# Recognizing a helical surface on an archaeal ArsR regulator

A surface that mixes hydrocarbon with charge poses a double problem: a binder must cover the nonpolar side chains while leaving the charged ones access to water or a polar partner. The helical site studied here, on an archaeal transcriptional regulator of the ArsR family, was of this kind. All structures and changes in binding came from a computational model that assessed predicted interfaces, and none was measured.

Target sequence: MSENMCGSETFDGIPEVPDEVGGMVERAGGIDKIVRGLPSEDVLTEKCQIFAALSSSVRLRIMYILAGADLCPSAIKVLTGMSESRISYHLDILEGAGLVKHGPWRRWRIYSLTEEGRAFMYASERSDANAI

Starting minibinder, 85 residues: MTKAQAQRRYEKMQKKVRKVMDELYAALQKKRKDKKVQKLTVQFKALAMSFVMESAQKKTASAKYDLHHEVREKMKAMLAKAKAI

The two are predicted to dock like this:
């Protein structure tokens, strides 16, 4: 413990921190460098949208279904037992997060995982080392 | 490069990423109990999560291509390691 300056003191730009904490911030290059290294609010929002899209057992089920086959919404409806409006709602969220896409195939609108969505599905699987 | 050409190039790279990713995953699963494979699987999972998170921030076909190309090269290197085990 290098210096015992108890915590009521204010550094310029770091209010009410002990000298030791101020030293840690300075070794990191100062508060301005830390703040400049933060992602923009837009970046944070985009990351949050991905986690929000994945924080639903219903949407995860849809992703597992699509990992097995590219499907139209009617097929997803049959496999999940959900209404078409609920399926559309969830697919829109997954598509907005970049995890699912759709395109025409013959007369159908076919949904599939994006490469990102498939990467997530592979990464989320338990390995045998963690199966127990 | 025109926007249409960049989009076409990106779409071709998407297919290449899909191919190597599927091959790598299958190779990792084949020997999933091997300790070297388990370490490589951790690296693959980290790359996959980084790919998901970074891709959301790419707004042009050229930026998406660059990310996909980088991911593909990393997965190719992992696949070669997995096959050597």
């Amino acid at each position: 413990m290098s210096e015992n300056m108890c915590g009521s003191e204010t550094f310029d730009g770091i209010p009410e921190v002990p000298d030791e904490v101020g030293g840690m911030v300075e070794r990191a290059g100062g508060i301005d460098k830390i703040v400049r290294g933060l992602p923009s609010e837009d970046v944070l929002t985009e990351k949050c949208q991905i986690f929000a899209a994945l924080s639903s057992s219903v949407r995860l089920r849809i992703m597992y279904i699509l990992a097995g086959a590219d499907l139209c919404p009617s097929a997803i409806k049959v496999l999940t037992g959900m209404s078409e409006s609920r399926i559309s709602y969830h697919l829109d969220i997954l598509e907005g997060a970049g995890l699912v896409k759709h395109g025409p195939w013959r007369r159908w609108r076919i949904y599939s995982l994006t490469e990102e969505g498939r990467a997530f599905m592979y990464a989320s699987e338990r390995s045998d080392a963690n199966a127990i | 490069m025109t926007k249409a050409q960049a989009q076409r190039r990106y779409e071709k790279m998407q297919k290449k990423v899909r191919k190597v990713m599927d091959e790598l995953y299958a190779a990792l699963q084949k020997k999933r109990k091997d300790k070297k494979v388990q370490k490589l699987t951790v690296q693959f999972k980290a790359l996959a999560m980084s790919f998901v998170m970074e891709s959301a921030q790419k707004k042009t076909a050229s930026a998406k291509y660059d990310l996909h190309h980088e991911v593909r090269e990393k997965m190719k290197a992992m696949l070669a390691k997995a096959k050597a085990i």

Each mutant was made from, and compared with, the best design so far, called the parent sequence. All replacements were in the binder.

## 1. R18W, F51Y and A56H

Binder R18 lay against the like-charged target R118, binder F51 against target E115, E116 and A119, and A56 against target I50. Predicted affinity fell sharply. W18 touched target E115 and R118, Y51 kept the phenylalanine's partners, and H56 added hydrogen bonds to target Q49 and the A97 backbone. These contacts did not explain the loss.

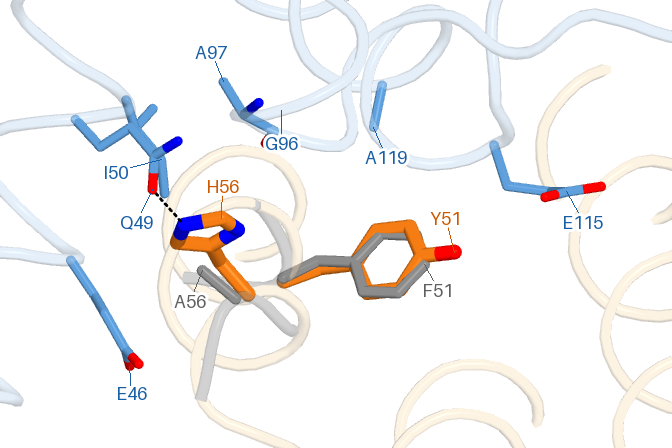
A56H and F51Y near target Q49, I50, A97 and E115, with old side chains gray, new ones orange and target residues blue. Each close-up shows one of several predicted models, with close polar atoms joined by dashes; the discussion ignores those that don't recur across predictions.

## 2. R18E and F44Q

R18 faced target R118, while F44 in the second helix rested on target Y122. The modelled interface deteriorated severely, leaving no reliable pose. Glutamate should in principle complement an arginine, but it may have been repelled by target E115, and glutamine removed an aromatic partner of Y122.

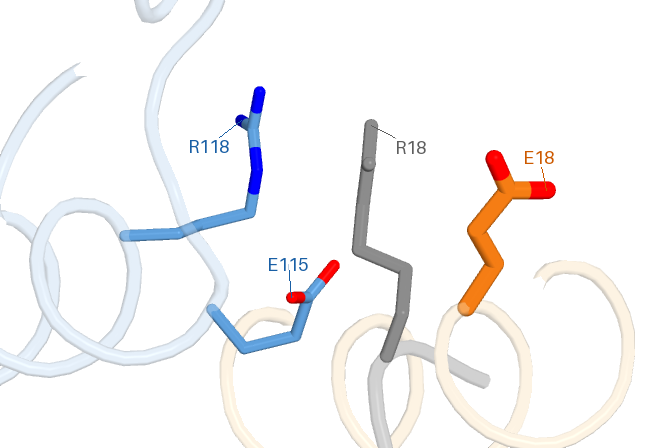
R18E beside target E115 and R118, laid onto the parent's pose.

## 3. K45Q and M53D

K45 touched target A123 and hydrogen-bonded to the E125 backbone; M53 covered target K47, I50 and F51. Predicted affinity dropped steeply, and the binder could not be placed with confidence. Pressing a carboxylate against nonpolar side chains was a plausible cost, although the shorter Q45 may also have contributed.

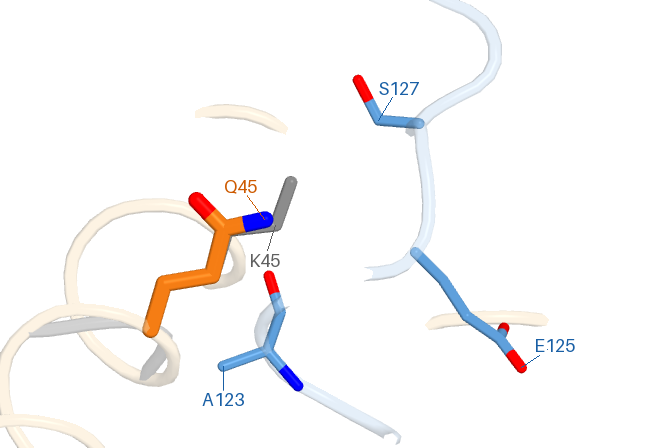
K45Q near target A123, E125 and S127, superimposed on the parent's pose.

## 4. Y25F, K33E and A48P

Y25 lay on target Y122 and hydrogen-bonded to E125, K33 occupied a loop without a steady partner, and A48 met target A119. A large fall in predicted affinity followed, with no dependable pose. Proline probably disturbed the second helix, and phenylalanine lacked the hydroxyl that could bond to target E125.

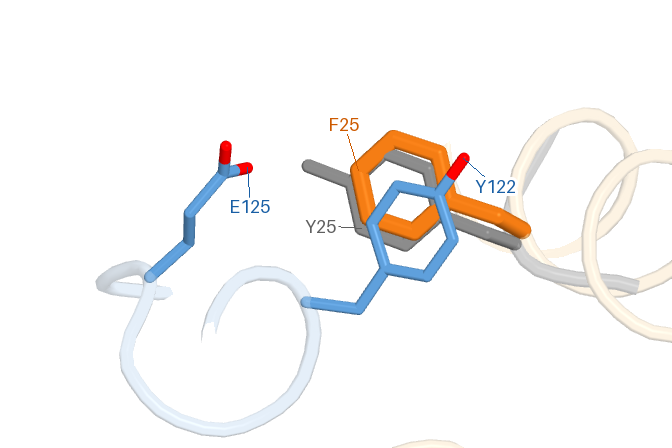
Y25F with target Y122 and E125, placed on the parent's pose.

## 5. Q14H, D22V and K33R

Q14 and D22, both in the first helix, hydrogen-bonded to target E115 and Y122 respectively; K33 had no regular contact. The modelled interface deteriorated greatly and its geometry became uncertain. Valine cannot accept a hydrogen bond through its side chain and suits helices poorly, either of which could have mattered.

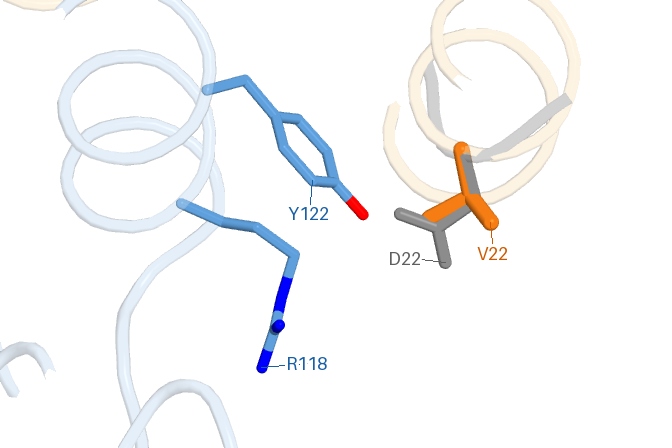
D22V near target R118 and Y122, laid onto the parent's pose.

## 6. M21F, A56G and Q57Y

M21 reached across target E115, R118, A119 and Y122, while A56 touched target I50 and Q57 touched target V43. Predicted affinity fell heavily, and no convincing pose emerged. A rigid ring may have fitted less well than flexible methionine, and glycine may have loosened the helix.

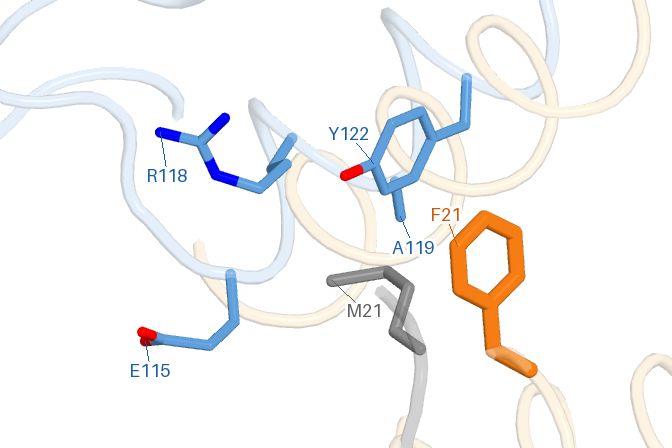
M21F among target E115, R118, A119 and Y122, shown in the parent's pose.

## 7. Y25I and K33R

Y25 engaged both target Y122 and E125, whereas K33 had no lasting partner. Predicted affinity fell. I25 still touched Y122 but lost the bond to E125, and R33 stayed free. Binder Q29 gained contact with target Y122 as M21 and D22 lost it, suggesting that the tyrosine had helped position the first helix.

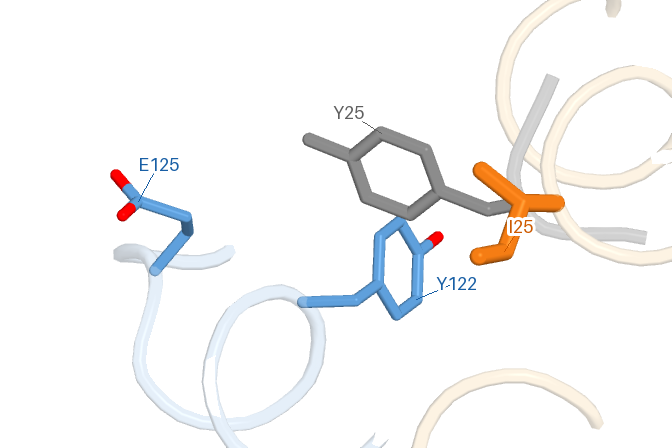
Y25I beside target Y122 and E125.

## 8. M21N, A48V and A56P

M21 and A48 converged on target A119, and A56 sat against target I50. The modelled interface deteriorated drastically, with no trustworthy arrangement remaining. Each change carried a possible penalty: asparagine offered less nonpolar surface, valine branched close to the backbone, and proline removed a backbone hydrogen-bond donor.

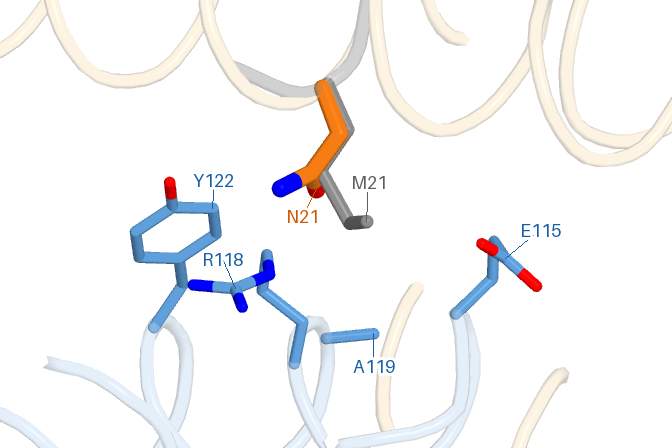
M21N near target E115, R118, A119 and Y122, overlaid on the parent's pose.

## 9. Q14R and Q38M

Q14 hydrogen-bonded to target E115, while Q38 made no steady contact. Predicted affinity rose, and this mutant became the parent sequence. R14 formed a salt bridge with E115 despite approaching the positive target K101, and binder Y25 gained packing against target E125. The ion pair was a likely benefit, though M38, still without a partner, might have helped by stabilizing its helix.

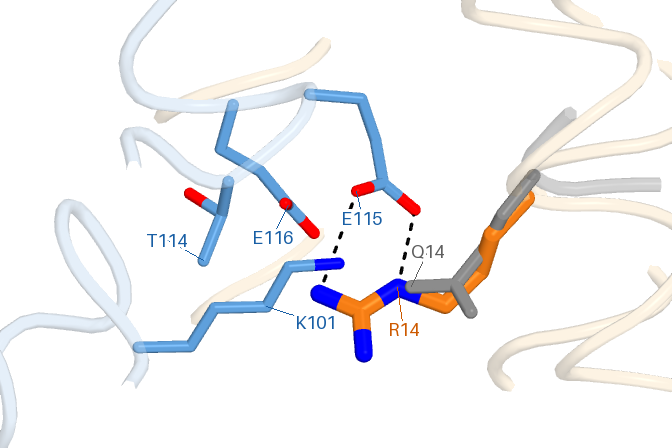
Q14R with target K101, E115 and E116.

## 10. Y25Q, F44A and M49A

Y25 and F44 both lay on target Y122, and M49 covered target F120 and A123. Predicted affinity fell a long way. Q25 still touched Y122 but lost target E125, and the alanines only grazed the surface. Binder K45 gained contacts with target Y122 while M21 and D22 lost theirs. Removing so much nonpolar bulk probably left this patch poorly covered.

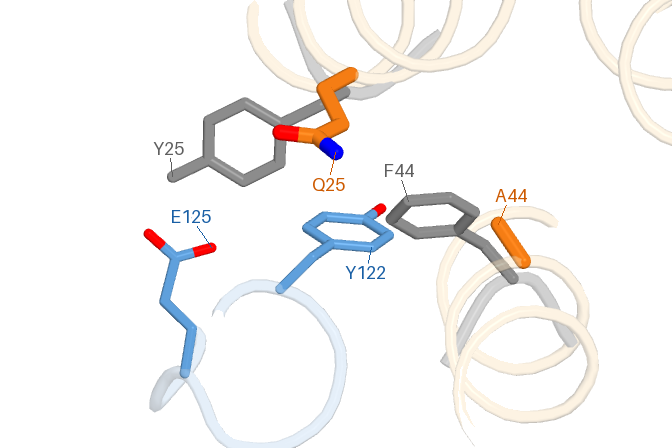
Y25Q and F44A near target Y122 and E125.

## 11. A48L and K74E

A48 touched target A119; K74, in the third helix, had no stable contact. The modelled interface deteriorated. L48 extended to target Y122 and A123, but binder F44 lost Y122, so the leucine may merely have exchanged one contact for another. E74 made no steady contact, although its reversed charge could have acted indirectly.

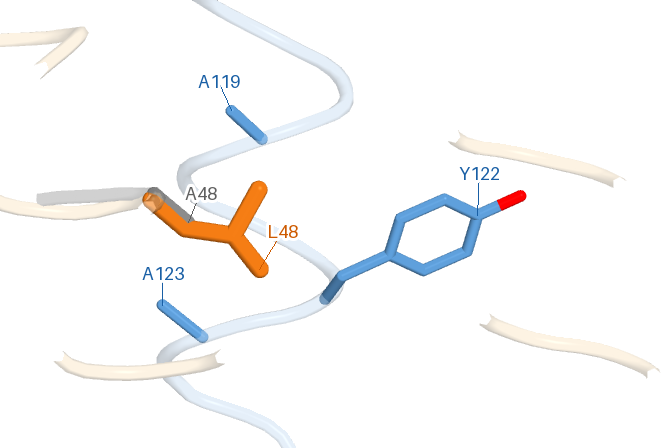
A48L against target A119, Y122 and A123.

## 12. R32I, F51L and A56L

R32 brushed target S127 and A129, binder F51 lay across target E115, E116 and A119, and A56 met target I50. Predicted affinity declined steeply. I32 had no steady partner and L51 scarcely reached the surface, while L56 added target E46. Leucine at 51 apparently could not supply the ring's broad face, though the other replacements may have shared the cost.

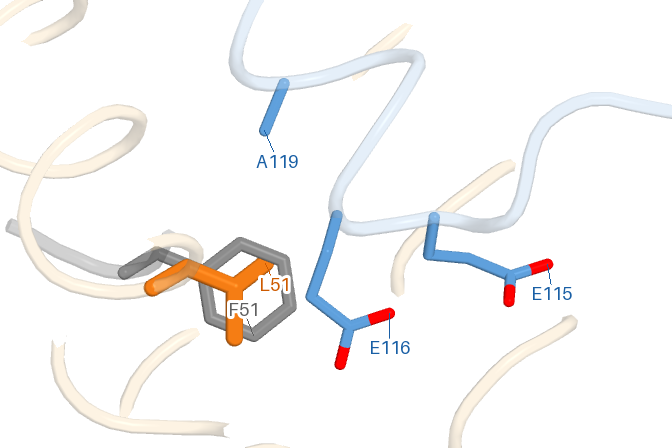
F51L near target E115, E116 and A119.

## 13. R18Y and D22L

R18 adjoined target R118, and D22 accepted a hydrogen bond from target Y122. The modelled interface deteriorated badly, and no pose was credible. Relieving the like-charge pairing evidently did not suffice; this polar edge may have needed its original hydrogen-bonding groups.

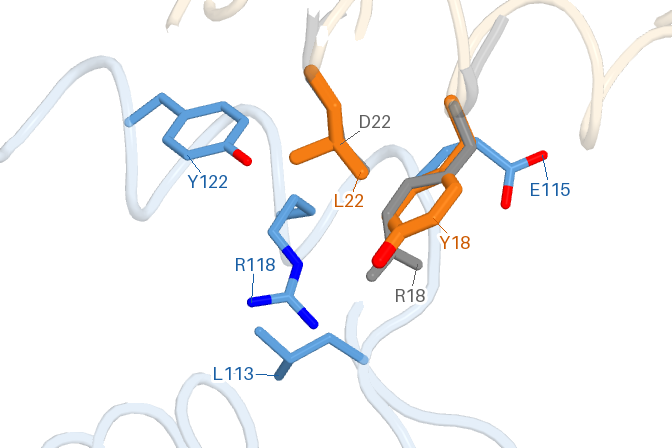
R18Y and D22L near target E115, R118 and Y122, set on the parent's pose.

## 14. R14Q, K36E and H68Y

R14 paired with target E115 near K101, K36 had no steady partner, and H68 in the third helix hydrogen-bonded to target E115. The modelled interface improved, making this the parent sequence. Y68 packed against target E115 and E116 and hydrogen-bonded to E116. Q14 only packed against E115, and E36 remained free. The tyrosine's longer reach and the removal of a positive charge near target K101 may together have outweighed the lost salt bridge.

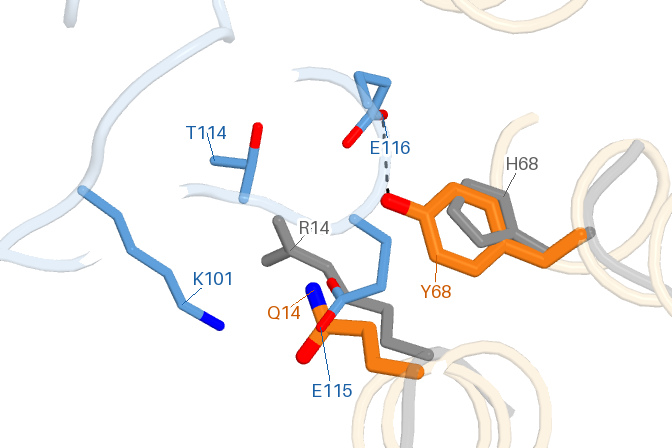
R14Q and H68Y with target K101, E115 and E116.

## 15. A27L and A48L

A27 had no consistent contact, and A48 rested on target A119. Predicted affinity was essentially unchanged, so the parent sequence was retained. L27 found no partner, while L48 again reached target Y122 and A123 as binder F44 lost Y122. Leucine thus seemed tolerable here, and the fall in mutant 11 may have reflected K74E or the different parent.

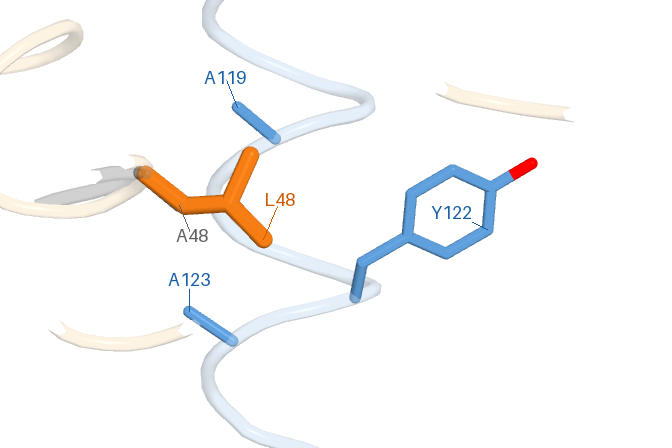
A48L beside target A119, Y122 and A123.

## 16. M21F, M53F and Q57W

M21 spanned target E115, R118, A119 and Y122, M53 covered target I50 and F51, and Q57 touched target V43. Predicted affinity fell. F21 kept only A119 and Y122, F53 retained both partners, and W57 added target E46 and K47. Binder R18 and D22 formed salt bridges with target E115 and R118 respectively, but the hydrogen bonds from D22 and Y25 to target Y122 and E125 disappeared. The added bulk may have shifted the first helix.

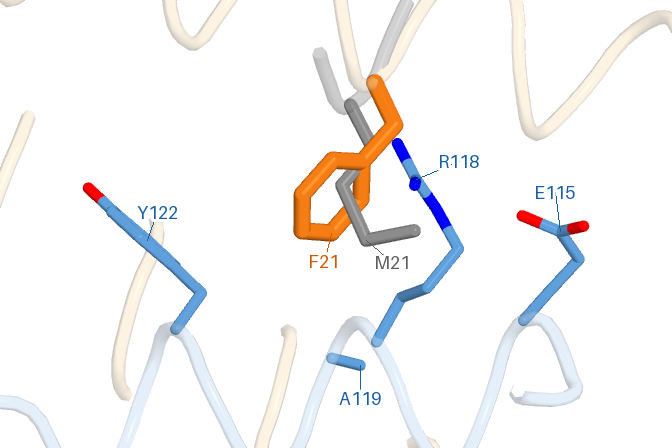
M21F among target E115, R118, A119 and Y122.

## 17. R18Y, D22N and M53R

R18 lay beside target R118, D22 bonded to target Y122, and M53 covered target I50 and F51. The modelled interface deteriorated profoundly, without a reliable pose. Arginine probably suited the nonpolar patch no better than aspartate had, although the two first-helix replacements could also have been responsible.

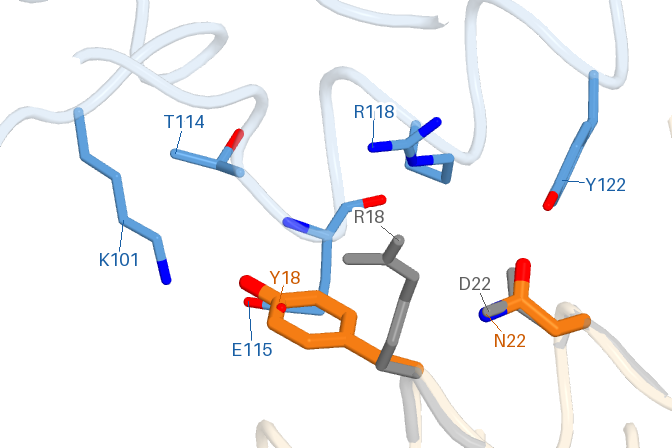
R18Y and D22N near target E115, R118 and Y122, laid onto the parent's pose.

## What the site favors

The best design was mutant 14, which differed from the start by K36E, Q38M and H68Y and had a confidently modelled interface and higher predicted affinity.

Final sequence: MTKAQAQRRYEKMQKKVRKVMDELYAALQKKRKDKEVMKLTVQFKALAMSFVMESAQKKTASAKYDLYHEVREKMKAMLAKAKAI

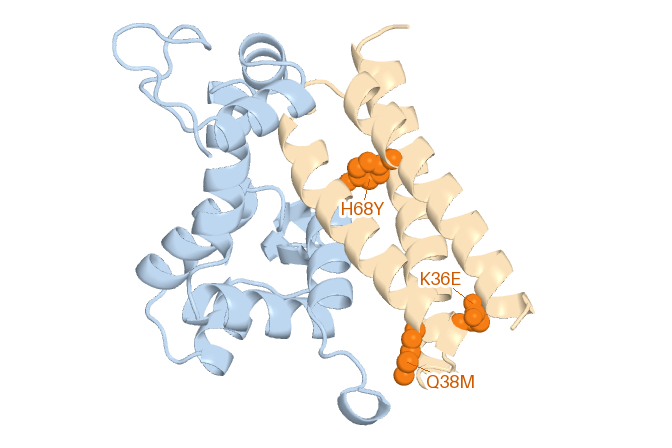
The final complex, with the target pale blue, the binder pale orange and side chains that differ from the start as orange spheres.

Because every mutant combined replacements, individual preferences remained inferences. The predictions favored nonpolar cover over target I50, F51, A119, F120 and Y122, supplied by flexible methionines at binder positions 21, 49 and 53, phenylalanines at 44 and 51, and valine at 52. Position 48 accepted alanine or leucine, with no evident gain from the larger residue.

Around this core, they favored polar partners: binder D22 for target Y122, Y25 and K45 for target E125, S55 and Y68 for target E116, and K59 for target E46. Binder R18 was best retained despite its like-charged neighbor. The modelled results argued against proline in the second helix, charge at 53, a ring at 21, and stripping away the aromatic side chains around target Y122.